Q: What is the target?

A: An HxlR family transcriptional regulator from Eubacteriales, possibly just one domain of it. All structures and binding outcomes here are computed by a model, and none is measured.

Q: The target sequence is: MLTLEEFREGIKTADPGKDCPVAKTLELLGGKWTSRVIFELQRRDAVRFGELKRSLADTTNTMLSSTLKRLEEAGIVERRQYEEMPVRVEYSLTEAGREMLPVFYEMAKWGSRYFGIELE

The starting binder, a 75-residue miniprotein, is: SSPAERIVRRQFEIFKEKFEEIKRIPDPEERRLNLQLLDIFLSLYMSFLAARGDASPELMRAFEALQDAMLRAIQ

Folding the sequences together gives this model.
């Protein structure tokens, strides 16, 4: 695990446009519904599509489906299909997905100070 | 309205003020970066509100409209 100082030194020599973990993280977070899906799955374990859609006011089936697919492909969300009649499908966070909560906390702290907006 | 909703409505106005301030930044690259950061921060705040249930559907729709305006300004 890099220290902050080691990370700062690495930035000085890194190619900022390619294979940068920070850049990839920002791209992942750039979807309109991305953080809201991750946050909702952090609150609840194993959620069906319809339950998730009801939690996310004004999203569409297309937007939610594409968000979930992108997060699944990124290894953040796990899609589990149970062989029942009718078939049951549930979504949950992977270990990597659950590790996003500390990241969101730090981003919220930084943003609150940077923009002067208290979130208490 | 509830005390929690009054607080959230106040925060909505602050987000609007920040959006207007950022739009006045002369440097287009600085302006774009600040809009992107505000958008990400707004997304986190809306996720927090949804988890607590502190905002009416009407107020949540207002936040979403503000976010859409911010996303258009980033383009």
């Amino acid at each position: 695990m890099l220290t902050l100082e080691e990370f700062r030194e690495g930035i000085k020599t890194a190619d900022p446009g390619k294979d940068c973990p920070v850049a990839k993280t920002l791209e992942l977070l750039g979807g309109k519904w991305t953080s809201r899906v991750i946050f909702e799955l952090q609150r609840r374990d194993a959620v069906r599509f319809g339950e998730l859609k009801r939690s996310l006011a004004d999203t569409t089936n297309t937007m939610l489906s594409s968000t979930l697919k992108r997060l699944e492909e990124a290894g953040i969300v796990e899609r589990r299909q149970y062989e029942e009649m009718p078939v049951r499908v549930e979504y949950s966070l992977t270990e990597a997905g659950r590790e996003m909560l500390p990241v969101f906390y730090e981003m919220a702290k930084w943003g609150s100070r940077y923009f002067g907006i208290e979130l208490e | 309205s509830s005390p929690a909703e009054r607080i959230v409505r106040r925060q909505f106005e602050i987000f609007k003020e920040k959006f207007e301030e950022i739009k006045r930044i002369p440097d287009p690259e600085e302006r774009r970066l600040n809009l992107q950061l505000l958008d990400i921060f707004l997304s986190l705040y809306m996720s927090f509100l949804a988890a607590r249930g502190d905002a009416s559907p009407e107020l949540m729709r207002a936040f979403e409209a503000l976010q859409d305006a911010m996303l258009r300004a980033i383009q």

Where do they meet?

A: The site spans the target's Leu26 to Arg43, Asp58 and its neighborhood, and Phe104 to Glu120, a helix ending in a loop. The binder's second helix lies centrally, flanked by its first and third. Each candidate edits the parent, the best binder so far.

Q: Does Q11K+N34L bind worse than the starting design?

A: No, it is predicted to bind far better, and becomes the parent. The binder's Gln11 hydrogen-bonds to the backbone of target Glu118; lysine also reaches Glu120's backbone and touches Ile117. Leu34 replaces a hydrogen bond to target Tyr114 with packing. The binder's Arg32 and Gln36 also engage target Glu27. Either edit could be responsible.

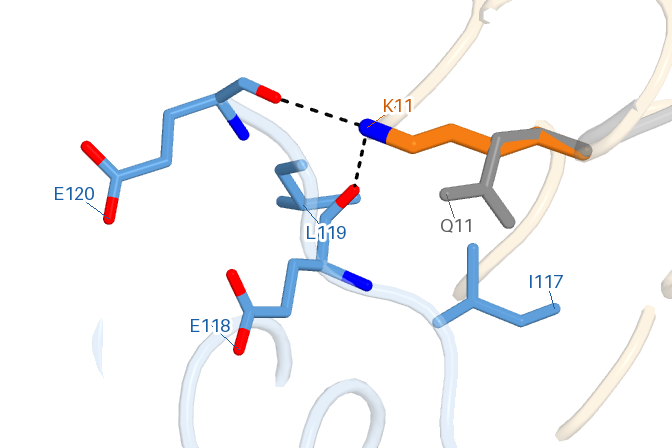
Q11K beside target Ile117 to Glu120, with the old binder laid onto the new pose, the old side chain gray, the new orange and target residues blue. The close-ups each come from a single predicted structure, whose polar contacts are dashed; the description keeps to bonds found in a majority of the models.

Q: Would K11E+S43F disrupt binding?

A: Yes, severely, in the prediction. Glu11 loses both backbone bonds and brings negative charge toward an acidic target loop. Phe43 presses against target Ser35, Arg36 and Phe39, where serine made little contact. Repulsion or crowding could explain it.

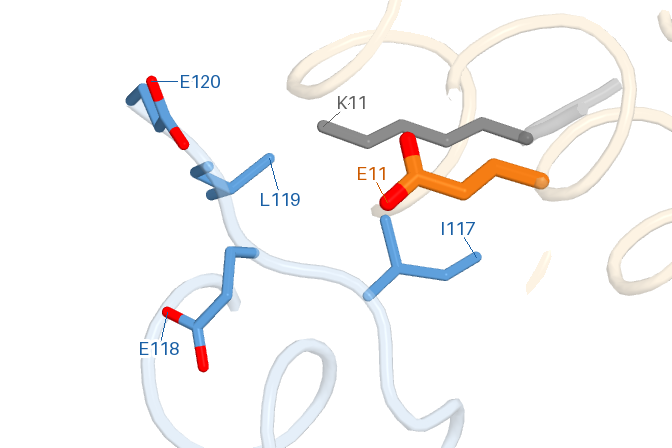
K11E with target Ile117 to Glu120.

Q: Is K18L+Y45R an improvement?

A: No, a large predicted step backward. In the parent, Lys18 rests on target Phe115 and Tyr45 on target Leu119. The candidate cannot be placed reliably, so its contacts offer no explanation.

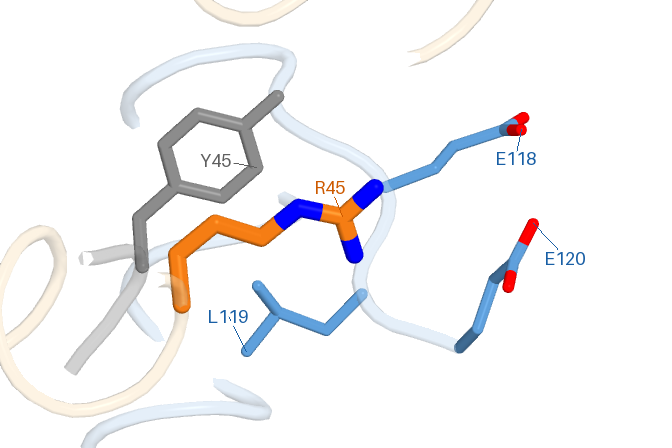
Y45R with target Glu118 to Glu120.

Q: Is binding lost with R32Y+L38V?

A: Yes, predicted binding declines sharply. Tyr32 finds no steady partner, giving up the salt bridge to target Glu27, and the binder's Gln36 lets go of that residue too. Val38 still meets target Phe115. The lost polar contacts are plausible causes, though the smaller valine may contribute.

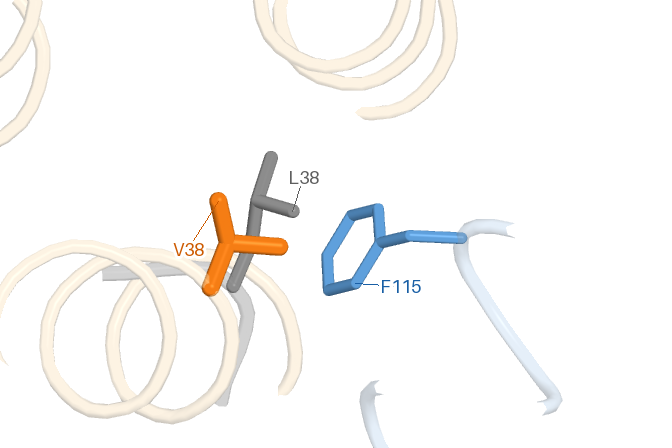
L38V with target Phe115.

Q: What's the likely effect of L34K+L44Y?

A: Likely a large loss, with no dependable pose. The parent's Leu34 lies against target Tyr114, and Leu44 nestles among target Phe39, Phe104, Met107 and Ala108. Tyrosine may be too bulky for that hydrophobic pocket, but the lysine could also matter.

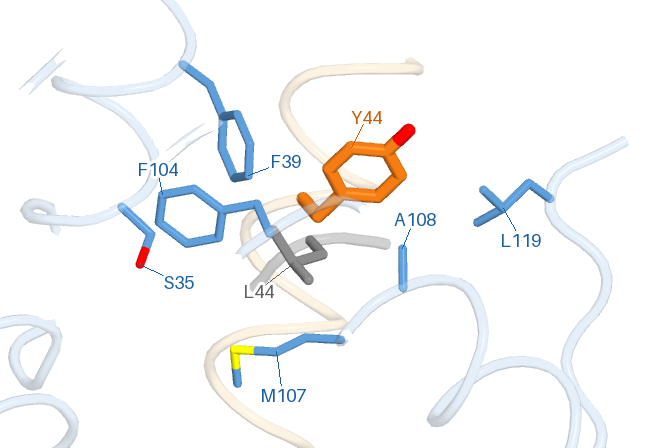
L44Y with target Ser35, Phe39, Phe104, Met107, Ala108 and Leu119.

Q: Is S47G a gain, a loss or neutral?

A: A predicted loss. The binder's Ser47 sits against target Phe39, which glycine only grazes. Glycine also tends to destabilize helices, which may add to the cost.

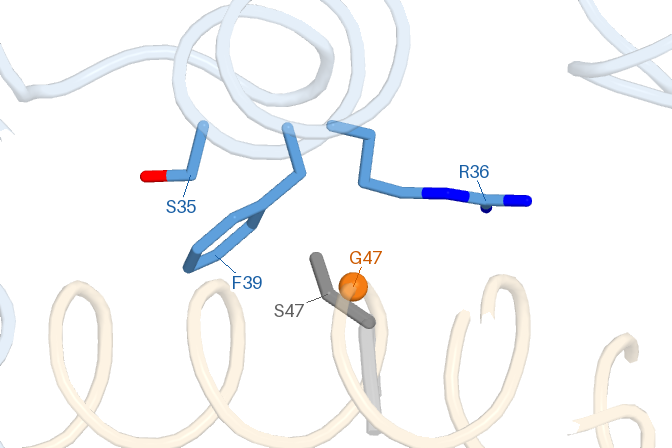
S47G with target Ser35, Arg36 and Phe39.

Q: Is F41Y+L44D+Q67K+L71Q a worse binder than the parent?

A: Yes, the model rates it far worse and settles on no pose. The parent's Phe41 contacts target residues from Ala108 to Leu119, while Gln67 and Leu71 flank target Lys32. Burying aspartate in Leu44's greasy pocket is a likely problem, but four edits obscure the cause.

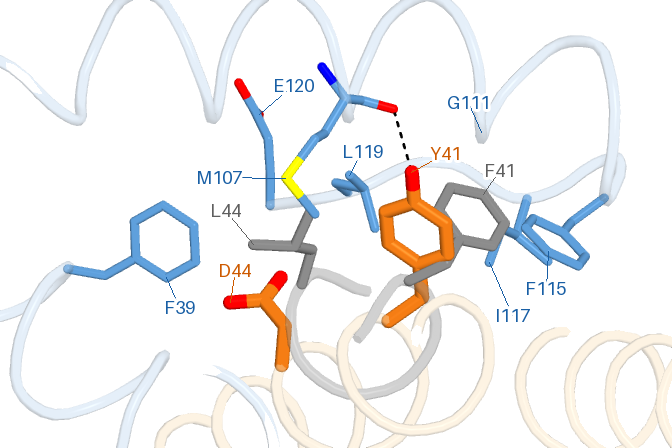
F41Y+L44D with target Phe39, Met107, Gly111, Phe115, Ile117, Leu119 and Glu120.

Q: Would Y45R alone disrupt binding?

A: Yes, predicted binding falls steeply, so this edit is harmful even without K18L. Like tyrosine, arginine touches target Leu119, and it adds a backbone hydrogen bond there, but the binder's Leu44 loses target Ala108. A charged group may suit this hydrophobic spot poorly.

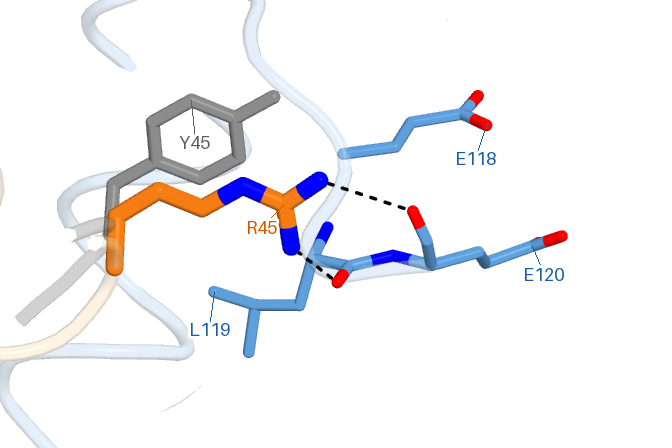
Y45R with target Glu118 to Glu120.

Q: Does I14L+S43Q improve on the parent?

A: Yes, it is a predicted improvement and the new parent. Leu14 keeps isoleucine's contact with target Ile117. Where Ser43 only brushed the target, glutamine's longer reach brings hydrogen bonds to the backbones of Gly31, Ser35 and Arg36. That suggests glutamine matters more, though it is not tested alone.

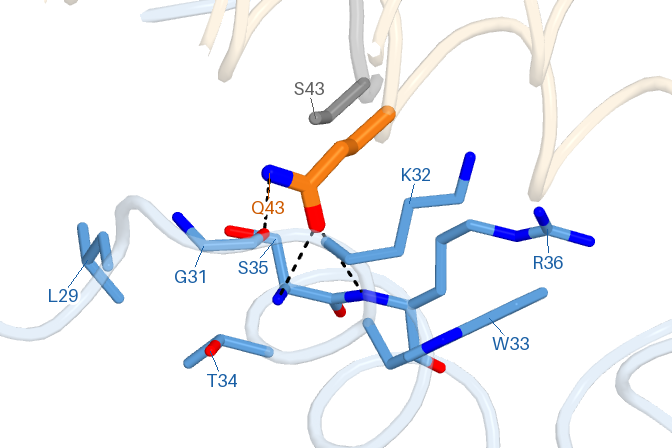
S43Q with target Leu29 and Gly31 to Arg36.

Q: Is binding lost with F41H+Q43D+Y45V+E64N?

A: No, it is expected to hold about level, and the parent stays. His41 packs less widely but bonds to the backbone of target Ile117. Asp43 trades glutamine's network for a bond to target Ser35, Val45 still touches target Leu119, and Asn64 gives up the salt bridge to target Arg36. Gains and losses may cancel.

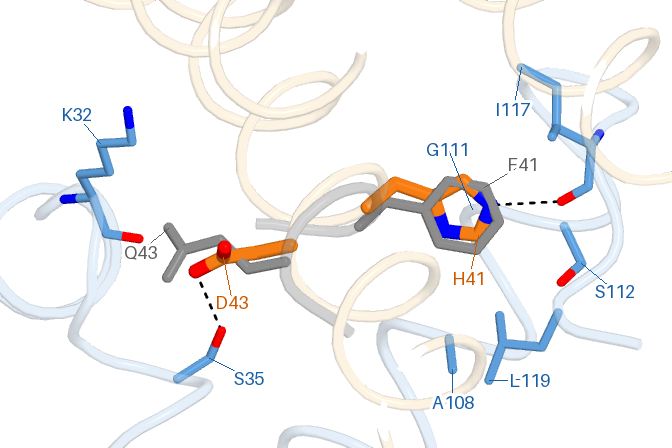
F41H+Q43D with target Lys32, Ser35, Ala108, Gly111, Ser112, Ile117 and Leu119.

Q: What is A51Y likely to do?

A: Likely weaken binding. Both side chains contact target Arg43, but with tyrosine the binder's Gln43 loses target Arg36, and Lys11 its bond to target Glu120. The large ring may nudge the binder out of place.

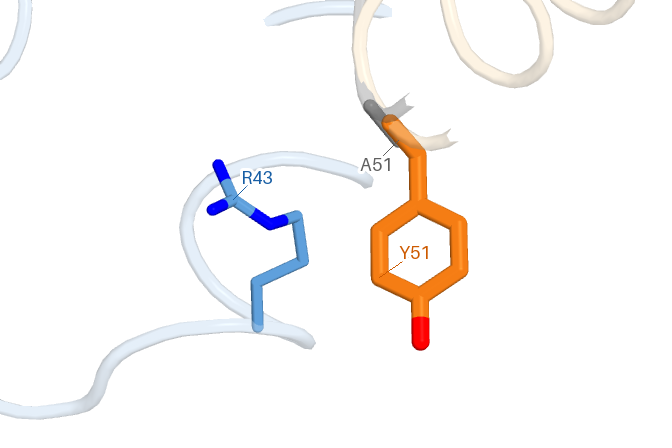
A51Y with target Arg43.

Q: How would you label F41Y alone: gain, loss or neutral?

A: Neutral, by the prediction, so it is not kept. Tyrosine retains much of phenylalanine's packing and hydrogen-bonds to the backbones of target Ser112 and Ile117. Those bonds may only repay the cost of burying a hydroxyl.

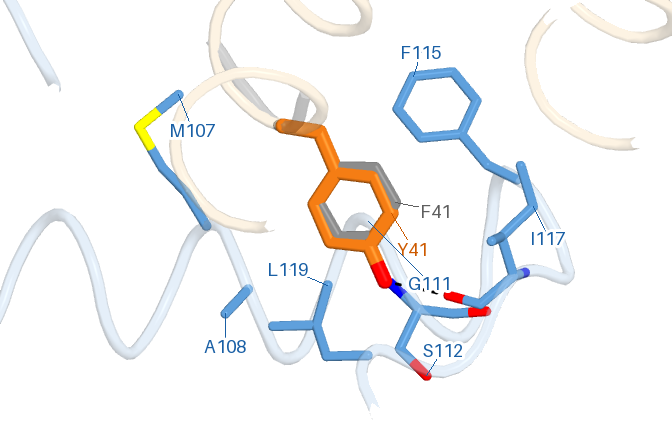
F41Y with target Met107, Ala108, Gly111, Ser112, Phe115, Ile117 and Leu119.

Q: Does E64R+Q67M bind worse than the parent?

A: Yes, it is computed to bind far worse, and the pose shifts. Arg64 forfeits glutamate's salt bridge to target Arg36 and lands near the similarly charged target Arg43. Met67 leaves target Lys32 for Arg36. Since an earlier candidate tolerates Asn64, the added positive charge or the methionine seems likelier to blame than the missing bridge.

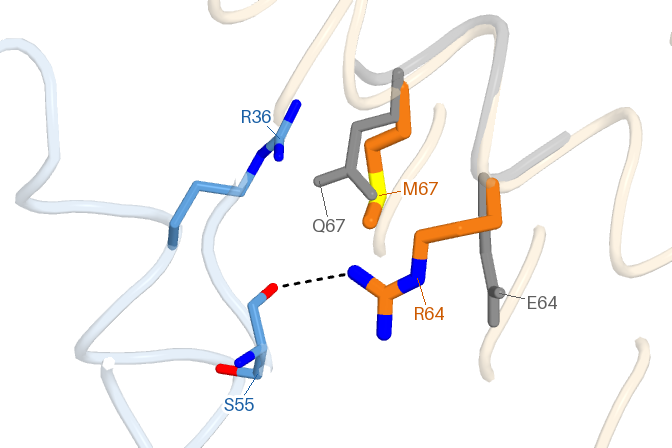
E64R+Q67M with target Arg36 and Ser55, the old binder laid onto the new pose.

Q: Would K18R disrupt binding?

A: No, it enhances predicted binding and is carried forward. Arginine keeps lysine's packing on target Phe115 and adds a hydrogen bond to its backbone. The broad guanidinium group probably suits a carbonyl exposed at the end of that target helix.

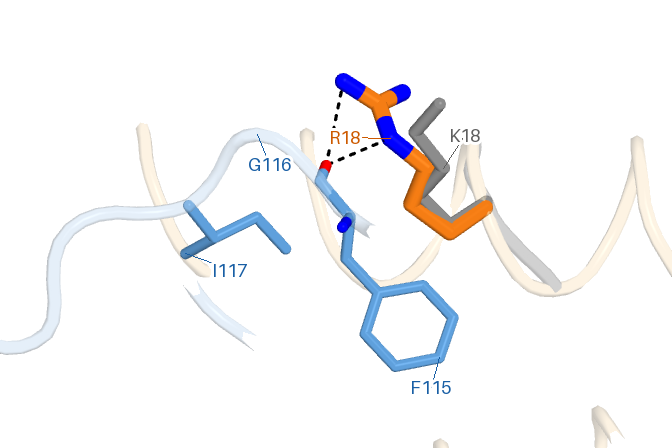
K18R with target Phe115, Gly116 and Ile117.

Q: Is A4P+D39N+F41Y+A50S an improvement?

A: Yes, a predicted step forward, and all four edits stay. Asn39 bonds to the backbone of target Gly30, which aspartate scarcely reached. Tyr41 again bonds to target Ser112 and Ile117, Ser50 skims target Arg36, and Pro4 makes no lasting contact. With F41Y neutral earlier, asparagine is a plausible but unproven source of the gain.

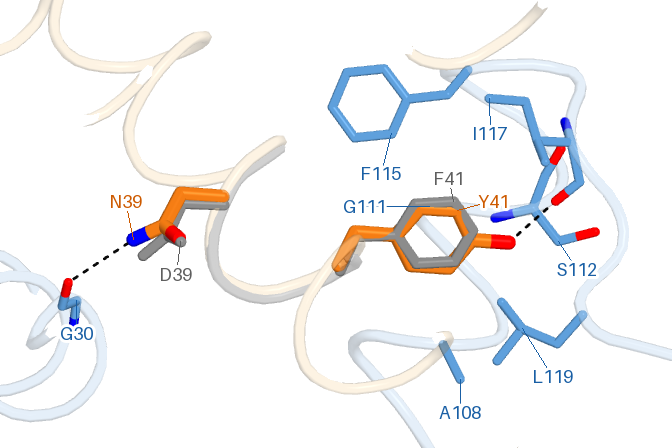
F41Y+D39N with target Gly30, Ala108, Gly111, Ser112, Phe115, Ile117 and Leu119.

Q: Is binding lost with L34V+Q43I?

A: Yes, it drops heavily in the model. The shorter Val34 hardly reaches target Tyr114. Ile43 touches target Ser35, but its side chain cannot make glutamine's hydrogen bonds. Either loss could be responsible.

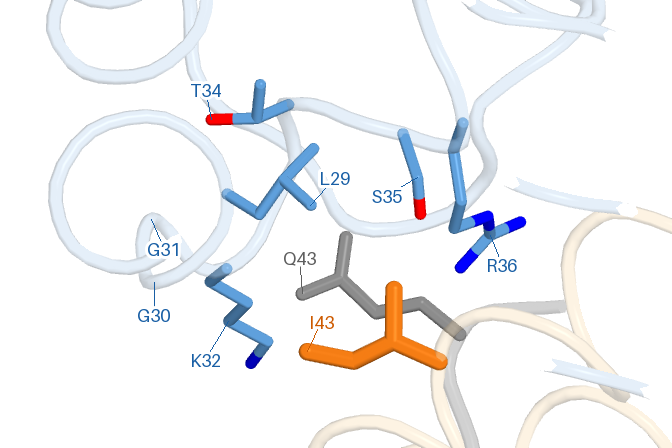
Q43I with target Leu29 to Lys32 and Thr34 to Arg36.

Q: What's the likely effect of K11M+L38Y?

A: Likely a loss. Met11 exchanges lysine's bonds to target Glu118 and Glu120 for packing on Ile117. Tyr38 keeps target Phe115 and also reaches Ile117. The extra packing apparently fails to compensate, or the ring itself fits badly.

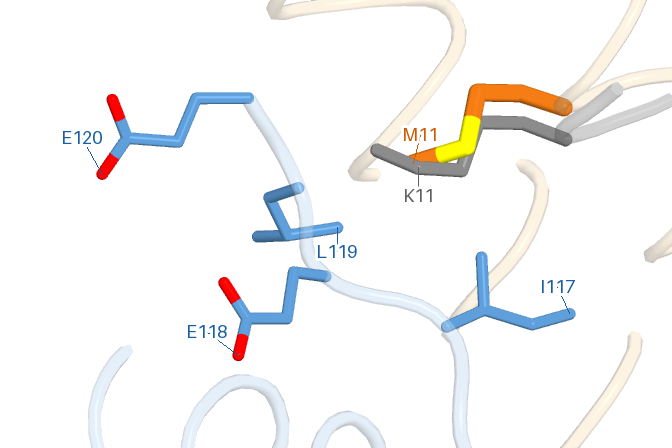
K11M with target Ile117 to Glu120.

Q: Is Y45V+F48I a gain, a loss or neutral?

A: Predicted neutral, so the parent stands. Both new side chains keep contact with target Leu119, and Ile48 swaps target Glu120 for Phe39. Smaller hydrophobic residues seem sufficient here.

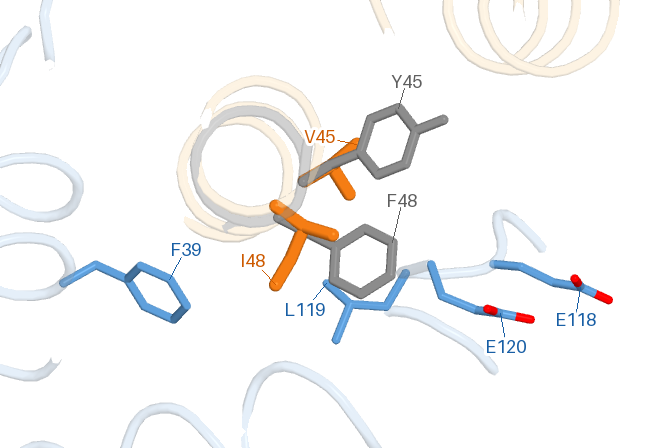
F48I+Y45V with target Phe39 and Glu118 to Glu120.

Q: Which design is best overall?

A: The one carrying A4P+Q11K+I14L+K18R+N34L+D39N+F41Y+S43Q+A50S, predicted to bind far better than the start, with a confidently modelled interface.

Its sequence is: SSPPERIVRRKFELFKERFEEIKRIPDPEERRLLLQLLNIYLQLYMSFLSARGDASPELMRAFEALQDAMLRAIQ

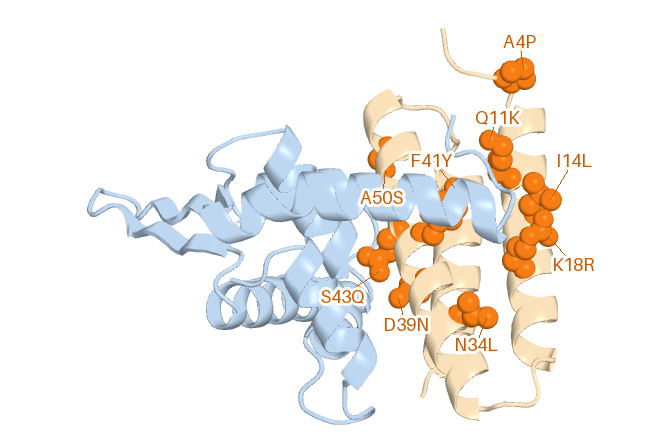
The final complex, with the target pale blue, the binder pale orange and side chains that differ from the start as orange spheres.

Q: What does this target want from a binder?

A: The predictions favor a hydrophobic second helix edged with hydrogen bonds, though many preferences rest on combined edits. Its core is an aromatic ring at binder position 41, leucine at 44 against target Phe104 and Ala108, leucines at 34 and 38 against target Tyr114 and Phe115, and hydrophobic residues at 45 and 48 against target Leu119.

Around that core, they favor polar side chains that reach the target's backbone: binder Lys11 and Arg18 near the terminal loop, and Asn39 and Gln43 along the stretch from Leu29 to Arg36. Binder Arg32 pairs with target Glu27.

They disfavor arginine at binder position 45, glycine at 47 and tyrosine at 51, each harmful alone. Less certainly, they argue against charge or extra bulk at 44, hydrophobic residues at 43, replacing Lys11 or Arg32, and positive charge at 64.